Student: Which surface of the target, an ArsR/SmtB family transcription factor from Bacillaceae, does this antibody Fv cover?

Target: MYMQIERFNDGAEVLKVLAHPTRIALVNFMIEKGPVNVTTLYEAFGMPQSTISQHLSRLKSVKIVSGTRRGLEIYYEVKDKRVENILNAVVSA

Starting design: VH: EVQLQQSGPELVKPGASVKISCKASGYDFTKHALHWVKQSHGKSLEWVGYTSPKVNFIGYNQKFKSKATLTLDNSSRTAYMELRSLTSEDSAVYYCVRSNIRKGSNYIAYWGQGTTLTVSS VL: DIKMTQSPSSMYASLGERVTITCKASQGIDNELSWFQQKPGKSPKTLIYRASYLDDGVPSRFSGSGSGQDYSLTISSLEYEDMGIYYCLQNYDFPLTFGAGTKLELK

Modelled complex:
């Protein structure tokens, strides 16, 4: 019996992207509120739009979140079902 | 009307700490970020960081990360900035500033009266 | 960090004169730029947000323009009360960064 290390690649990338307090906060907010647009996020967090967009891009690149176009806006939501369990394990209320 | 009332001037010795307060009124405290800005020598402006009460988030300019601690007290509608290990380079006027959200922009808009900090040996 | 280069550092102008102050960002900031006025002994006052919109209570002689990296504040006809220091600020990306200021004085 041997372990294939490459089986851990996807999980490692998810953990690497989540290793940022802003990205953890954004994911937690989207889990609680459901699908939200970029405007709702940067208004709620008091951050520049480009800062929020950069974090969303990183979360999207490892499929933690996905965007769905609704009219002229894109709504983001958490798609990786493992992430809520990860946050429950590492985030104290 | 929006009002930001800051605590009074501080004269302190090097090495000490100071906690500057900013009491907000005239709006829903939980809906707007509060920023802190340092004005050195009557001109040079630097962003210290901000707090977002809605999501209880705190962000710092990396330059000030080891110098400043930002906190909120939602029940008293007051923001605080603690500055520690004070040196003469920390002597400045410090402003709290409320953000505003208009036309998709989140910008700093309403300035407090400022708090003068003098650090002298 | 986005550097904001403000010009001129100081200037003299006559009452009624058209005054223009510029800011250049080290990268595009998508019109996320504000202008402030600070009179002696006073807190800064927001004039312009999102490059071109007047904040509440700001006289219409003030206007903002620009895009990308290049932005301007214009006072169409200078009044005595307009003396002070003017700053730009980008709110496109953290950290928020200010221009060095332009001191506006009467001739």

Tutor: Mainly the target's G46–M47–P48 loop and its flanking helices, which carry Y42 to F45 on one side and Q49 to T51 on the other. Numbering is sequential along each chain. All structures and binding effects here come from computation rather than measurement.

Student: VL Y92 rests on target S50, hydrogen-bonding to it through its own backbone, and VL F94 covers M47 and P48. Should VL Y92K with F94I be avoided?

Tutor: Yes, predicted binding drops sharply, and no reliable pose emerges. Losing aromatic packing may matter, but neither replacement is isolated.

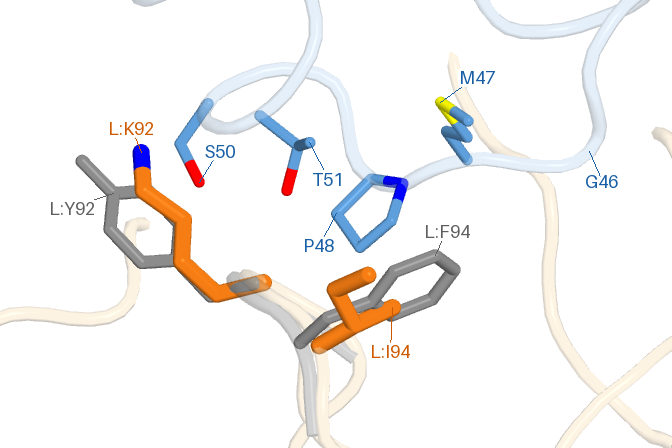
VL Y92K and F94I on the earlier pose near target M47, P48 and S50, with old side chains gray, new ones orange and target residues blue. Dashes in these pictures mark polar contacts in a single prediction; some don't hold up in repeat predictions, and the text doesn't count them.

Student: VL N91 only grazes target P48. Does VL N91D outperform the best design so far?

Tutor: No, it is predicted to underperform. Its placement is uncertain; perhaps a charge is poorly accommodated beside the loop.

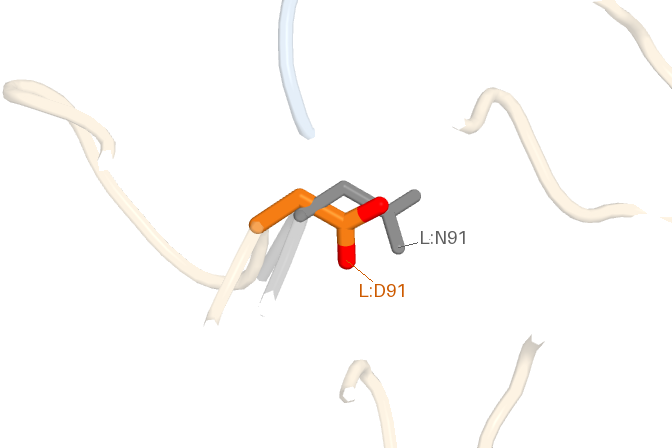
VL N91D, with no target residue near enough to show.

Student: VH Y50 lies against target F45 and G46 and hydrogen-bonds to the F45 backbone, while VL Y92 meets S50. Is VH Y50R with VL Y92R affinity-enhancing, affinity-reducing or neutral?

Tutor: Strongly affinity-reducing in the prediction, without a dependable pose. Flexible, charged arginines may substitute poorly for the rings.

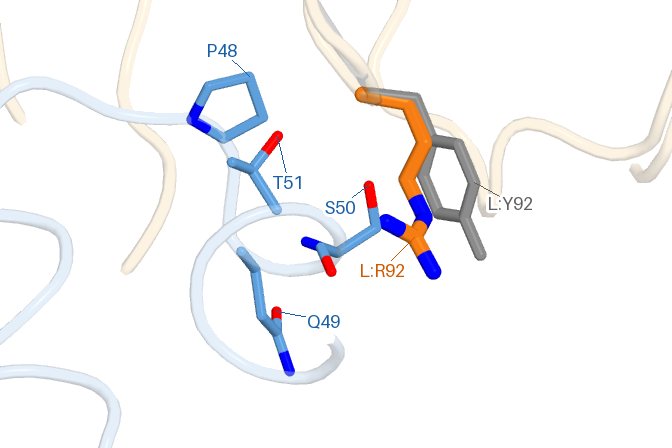
VL Y92R on the earlier pose, near target Q49, S50 and T51.

Student: VH V55 touches target F29, A44 and F45; VH F57 touches T22, A25, F45 and M47; VL F94 covers M47 and P48. Classify binding after VH V55E and F57W with VL F94N.

Tutor: Greatly decreased, as modelled. The new contacts are unclear, but glutamate and asparagine probably suit this largely nonpolar surface badly.

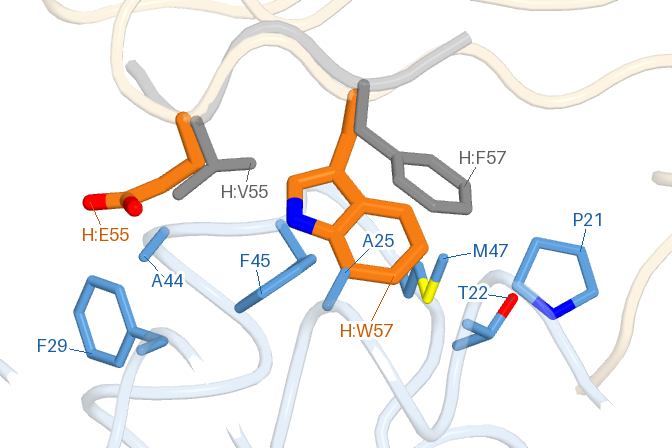
VH V55E and F57W on the earlier pose, near target A25, F29 and F45.

Student: VH A33 skims target G46, VH S52 hydrogen-bonds to the A44 backbone and touches F45, and VL F94 covers the loop. Should VH A33V and S52D with VL F94P be avoided?

Tutor: Yes, expected binding falls steeply. No pose is trustworthy, though aspartate facing a backbone carbonyl, or the lost ring, could be responsible.

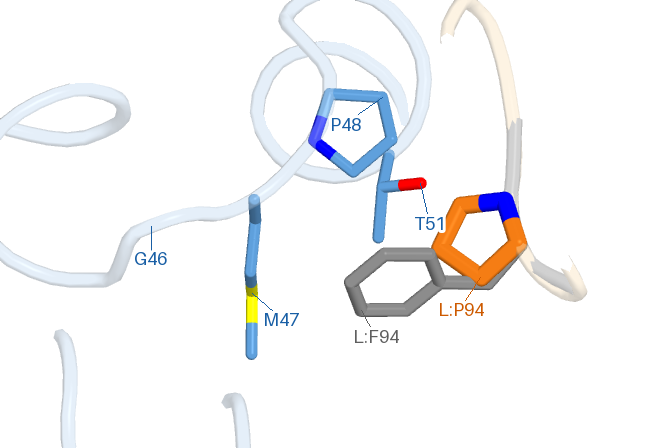
VL F94P on the earlier pose, near target M47 and P48.

Student: VH G104 brushes target Y42, VL D93 hydrogen-bonds to T51, and VL F94 meets M47 and P48. Does VH G104S with VL D93Y and F94I beat the starting design?

Tutor: No, predicted binding is far weaker and the geometry unresolved. Disturbing a hydrogen bond and neighboring packing together may be costly.

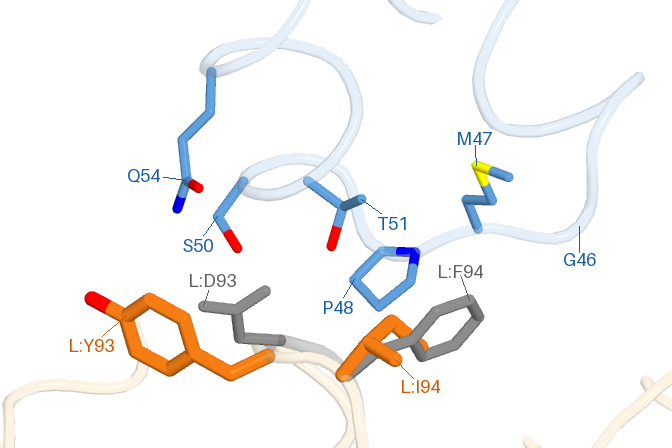
VL D93Y and F94I on the earlier pose, near target M47, P48 and T51.

Student: VH Y50 bonds to target F45, VH G104 brushes Y42, and VL Y92 meets S50. How would you classify VH Y50F and G104P with VL Y92W?

Tutor: Strongly affinity-reducing, by computation, with no settled pose. Phenylalanine lacks tyrosine's hydroxyl and proline restricts the backbone, but the causes cannot be separated.

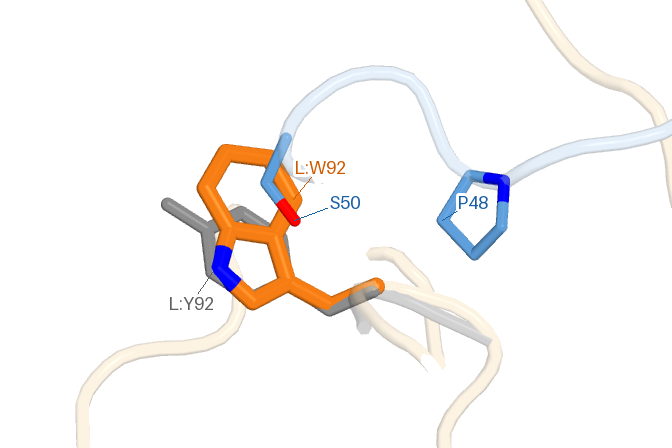
VL Y92W on the earlier pose, near target P48 and S50.

Student: VH G104 has only that glancing contact with target Y42, and VL D30 has no lasting partner. Do VH G104K and VL D30S leave binding increased, decreased or unchanged?

Tutor: Increased, in the prediction, so both carry forward. VH K104 lies against target Q49, and their backbones hydrogen-bond; VL S30 just reaches S50. The Q49 contact plausibly helps, though either replacement could contribute.

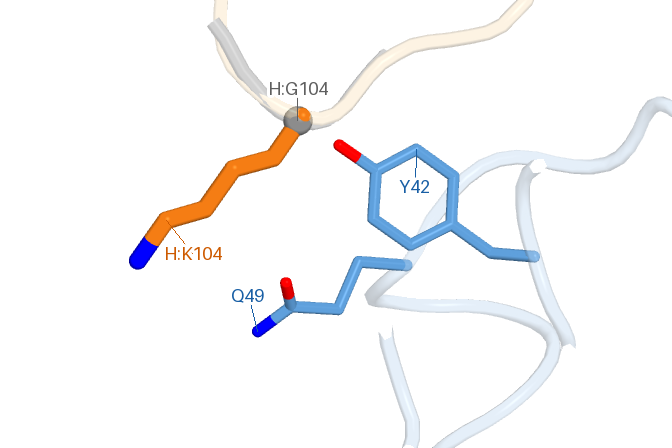
VH G104K near target Y42 and Q49, with the old binder laid onto the new pose.

Student: VH F57 now leans on target F45. Should VH F57D be avoided?

Tutor: Yes, computed binding drops heavily. No reliable pose remains, but this single replacement suggests that the patch needs a nonpolar partner rather than a short carboxylate.

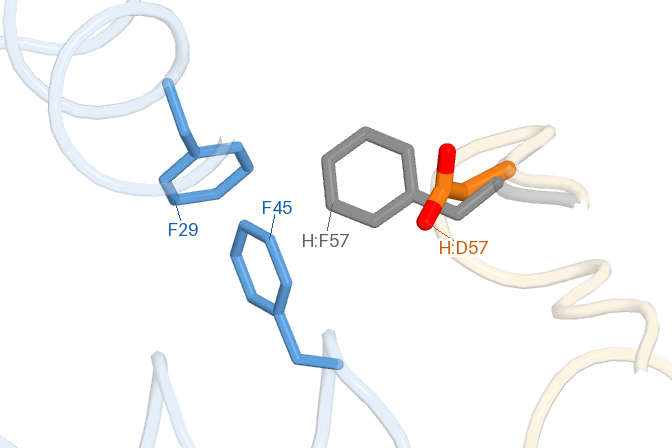
VH F57D on the earlier pose, near target F29 and F45.

Student: VL E32 touches target P48 and hydrogen-bonds to S50. Is it correct that VL E32L outperforms the best design so far?

Tutor: No, it is predicted to underperform badly. Leucine finds no stable contact, and the binder shifts, gaining some VH packing but separating VH K104 from target Q49. Glutamate may help hold the orientation.

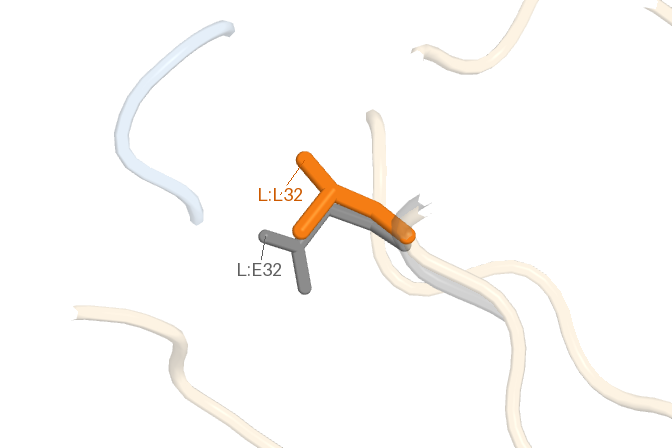
VL E32L, with the old binder laid onto the new pose and no target residue in range.

Student: VH S52 bonds to target A44, VH F57 touches F45, and VH I101 touches Y42 and E43. Classify the variant combining VH S52F, F57V and I101R.

Tutor: Strongly affinity-reducing, as modelled. Its contacts are uncertain; crowding at VH 52 or charge at VH 101 might interfere.

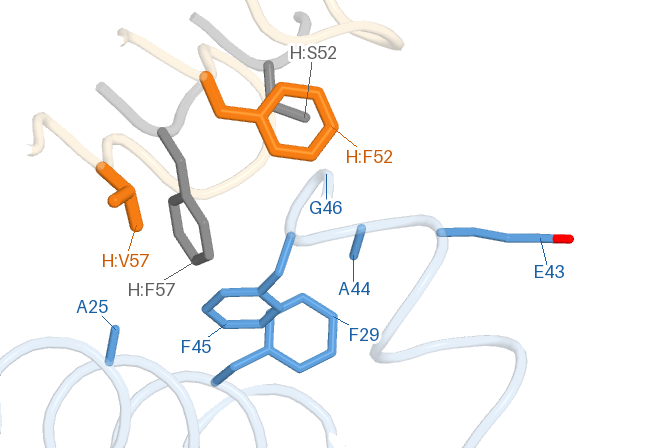
VH S52F and F57V near target F29, A44 and F45.

Student: VH S105 hardly reaches target P48. What does VH S105M do to binding?

Tutor: Predicted binding decreases. Methionine only grazes target Y42, and the binder moves, adding packing through VH Y50 and S52 but losing the Q49 contacts. The larger side chain may displace its loop.

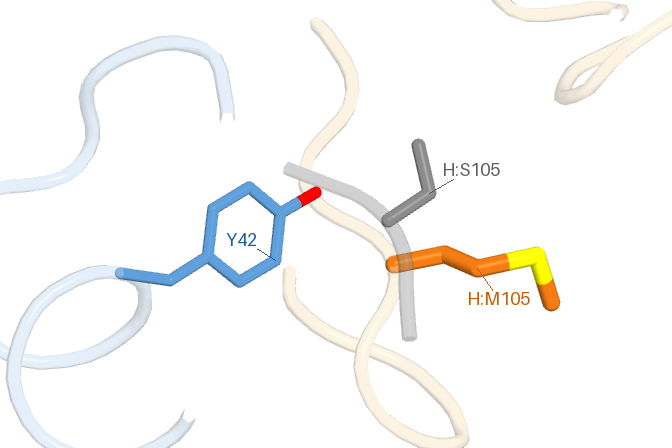
VH S105M near target Y42, with the old binder laid onto the new pose.

Student: VH S52 hydrogen-bonds to the target's A44 backbone. Should VH S52A be avoided?

Tutor: No, it boosts predicted binding and is kept. Alanine nestles against target F45, and VH Y50 gains packing on G46. A snug nonpolar fit apparently outweighs the hydrogen bond.

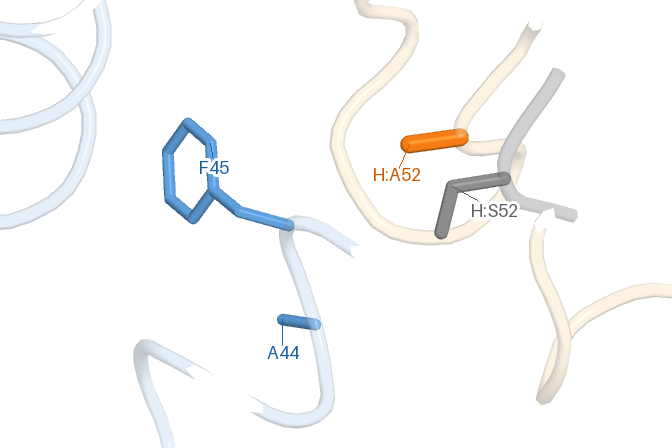
VH S52A near target A44 and F45.

Student: VH Y50 bonds to the target's F45 backbone and covers G46. Does VH Y50N outperform the best design so far?

Tutor: No, computed binding is much weaker. Asparagine scarcely reaches F45, and VH A52, K54 and V55 lose contacts too. Tyrosine's reach probably supports this whole patch.

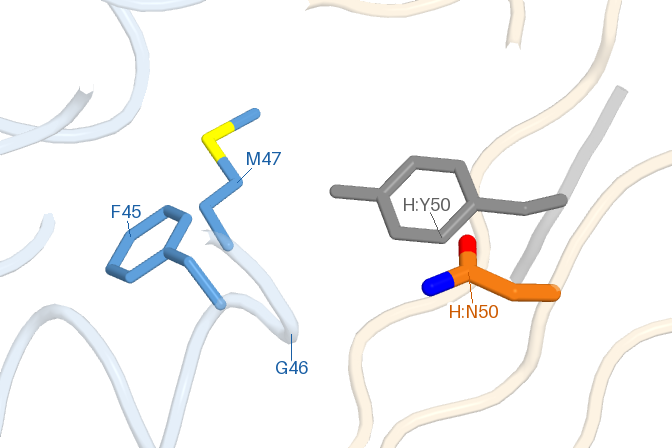
VH Y50N near target F45, G46 and M47.

Student: VH A33 skims target G46, while VH N106 bonds to the Y42 and M47 backbones and touches G46 and M47. Classify the VH A33H and N106H variant.

Tutor: Strongly affinity-reducing, by prediction. VH H33 bonds to the target's E43 backbone, and VH H106 keeps the Y42 bond but loses the M47 bond. VH Y50, A52 and K54 lose packing, suggesting that the rings disturb the fit.

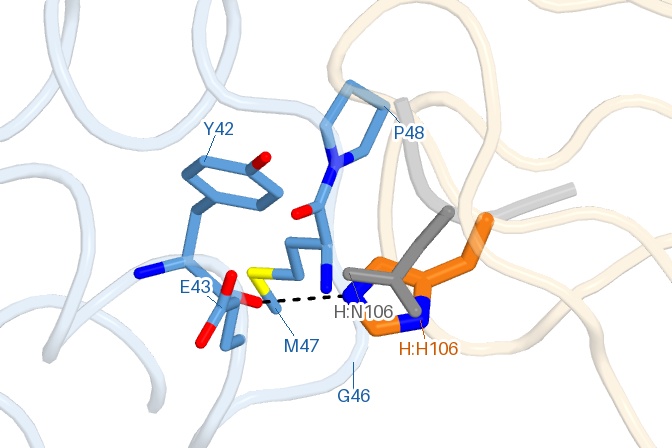
VH N106H near target Y42, E43, G46 and M47.

Student: VH V55 touches target F29, A44 and F45. VL Y92 touches S50, its backbone now bonding to T51. How does binding change with VH V55L and VL Y92R?

Tutor: It decreases in the model. Arginine keeps the T51 bond and adds one to target Q54. VH L55 and A52 lose F45, although VH F57 gains it, so poorer packing may outweigh the added bond.

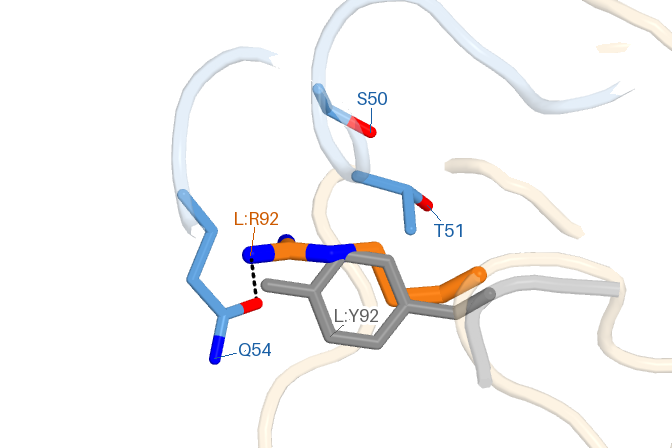
VL Y92R near target S50, T51 and Q54.

Student: VH I101 touches target Y42 and E43, VL E32 touches P48, and VL Y92 meets S50 and T51. Should VH I101H with VL E32Q and Y92W be avoided?

Tutor: Yes, expected binding drops. Histidine retains both partners, glutamine leaves P48, and tryptophan lies on Q49 and S50, with a backbone bond to S50. Despite gains elsewhere, VH K104 loses Q49, which may explain the decline.

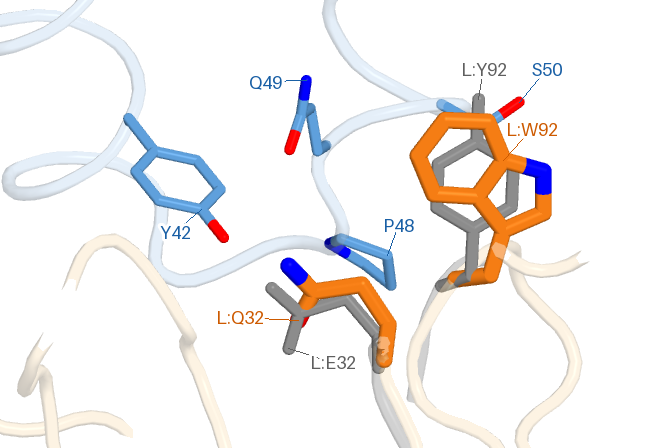
VL E32Q and Y92W near target P48, Q49 and S50, with the old binder laid onto the new pose.

Student: VH V55 touches target F29, A44 and F45, VH F57 currently touches A25, and VL Y92 meets S50 and T51. Does VH V55I and F57L with VL Y92S outperform the best design so far?

Tutor: Yes, it is predicted to bind better, and all three stay. Isoleucine keeps valine's partners, leucine meets F45, and serine preserves the backbone bond to T51. VL S30 gains a hydrogen bond to target Q54, while VH A52 and K54 lose packing. Repacking around F45 may help, but no replacement earns individual credit.

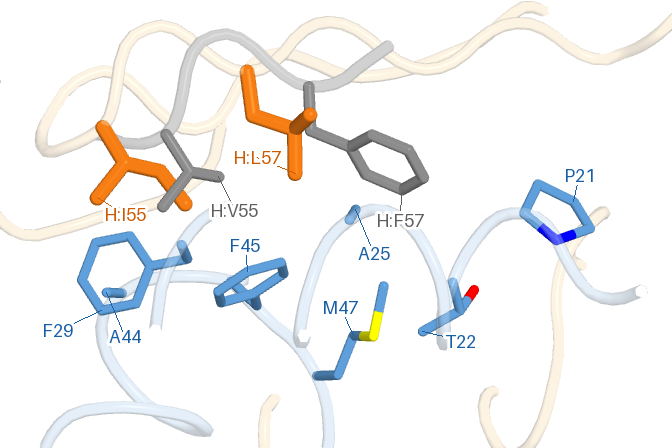
VH V55I and F57L near target A25, F29, A44 and F45.

Student: Which design is best overall?

Tutor: The one carrying VH S52A, V55I, F57L and G104K with VL D30S and Y92S. It is predicted to bind far better than the start, with a confidently modelled interface.

Its sequence: VH: EVQLQQSGPELVKPGASVKISCKASGYDFTKHALHWVKQSHGKSLEWVGYTAPKINLIGYNQKFKSKATLTLDNSSRTAYMELRSLTSEDSAVYYCVRSNIRKKSNYIAYWGQGTTLTVSS VL: DIKMTQSPSSMYASLGERVTITCKASQGISNELSWFQQKPGKSPKTLIYRASYLDDGVPSRFSGSGSGQDYSLTISSLEYEDMGIYYCLQNSDFPLTFGAGTKLELK

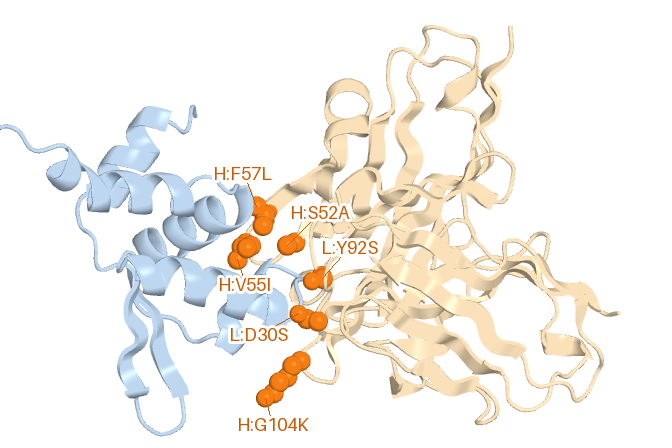
The whole complex, with the target pale blue, the binder pale orange and side chains changed from the start as orange spheres.

Student: What does this target want from a binder?

Tutor: The predictions favor nonpolar side chains around target F29, A44 and F45: isoleucine at VH 55 and leucine at VH 57, with a small alanine nearby at VH 52. They also favor hydrogen bonds to the target's backbone, from VH Y50 to F45, VH N106 to Y42 and M47, and the VH K104 backbone to Q49.

VH I101 supplies packing against target Y42 and E43, VL F94 against M47, and VL E32 against P48. Serine suffices at VL 92, whose backbone holds T51, and at VL 30 it reaches Q54.

Single replacements argue against aspartate at VH 57 or VL 91, asparagine at VH 50, leucine at VL 32 and methionine at VH 105. Replacing VL F94 or enlarging VH 33 or 52 also looks unfavorable, though that evidence comes only from combined replacements.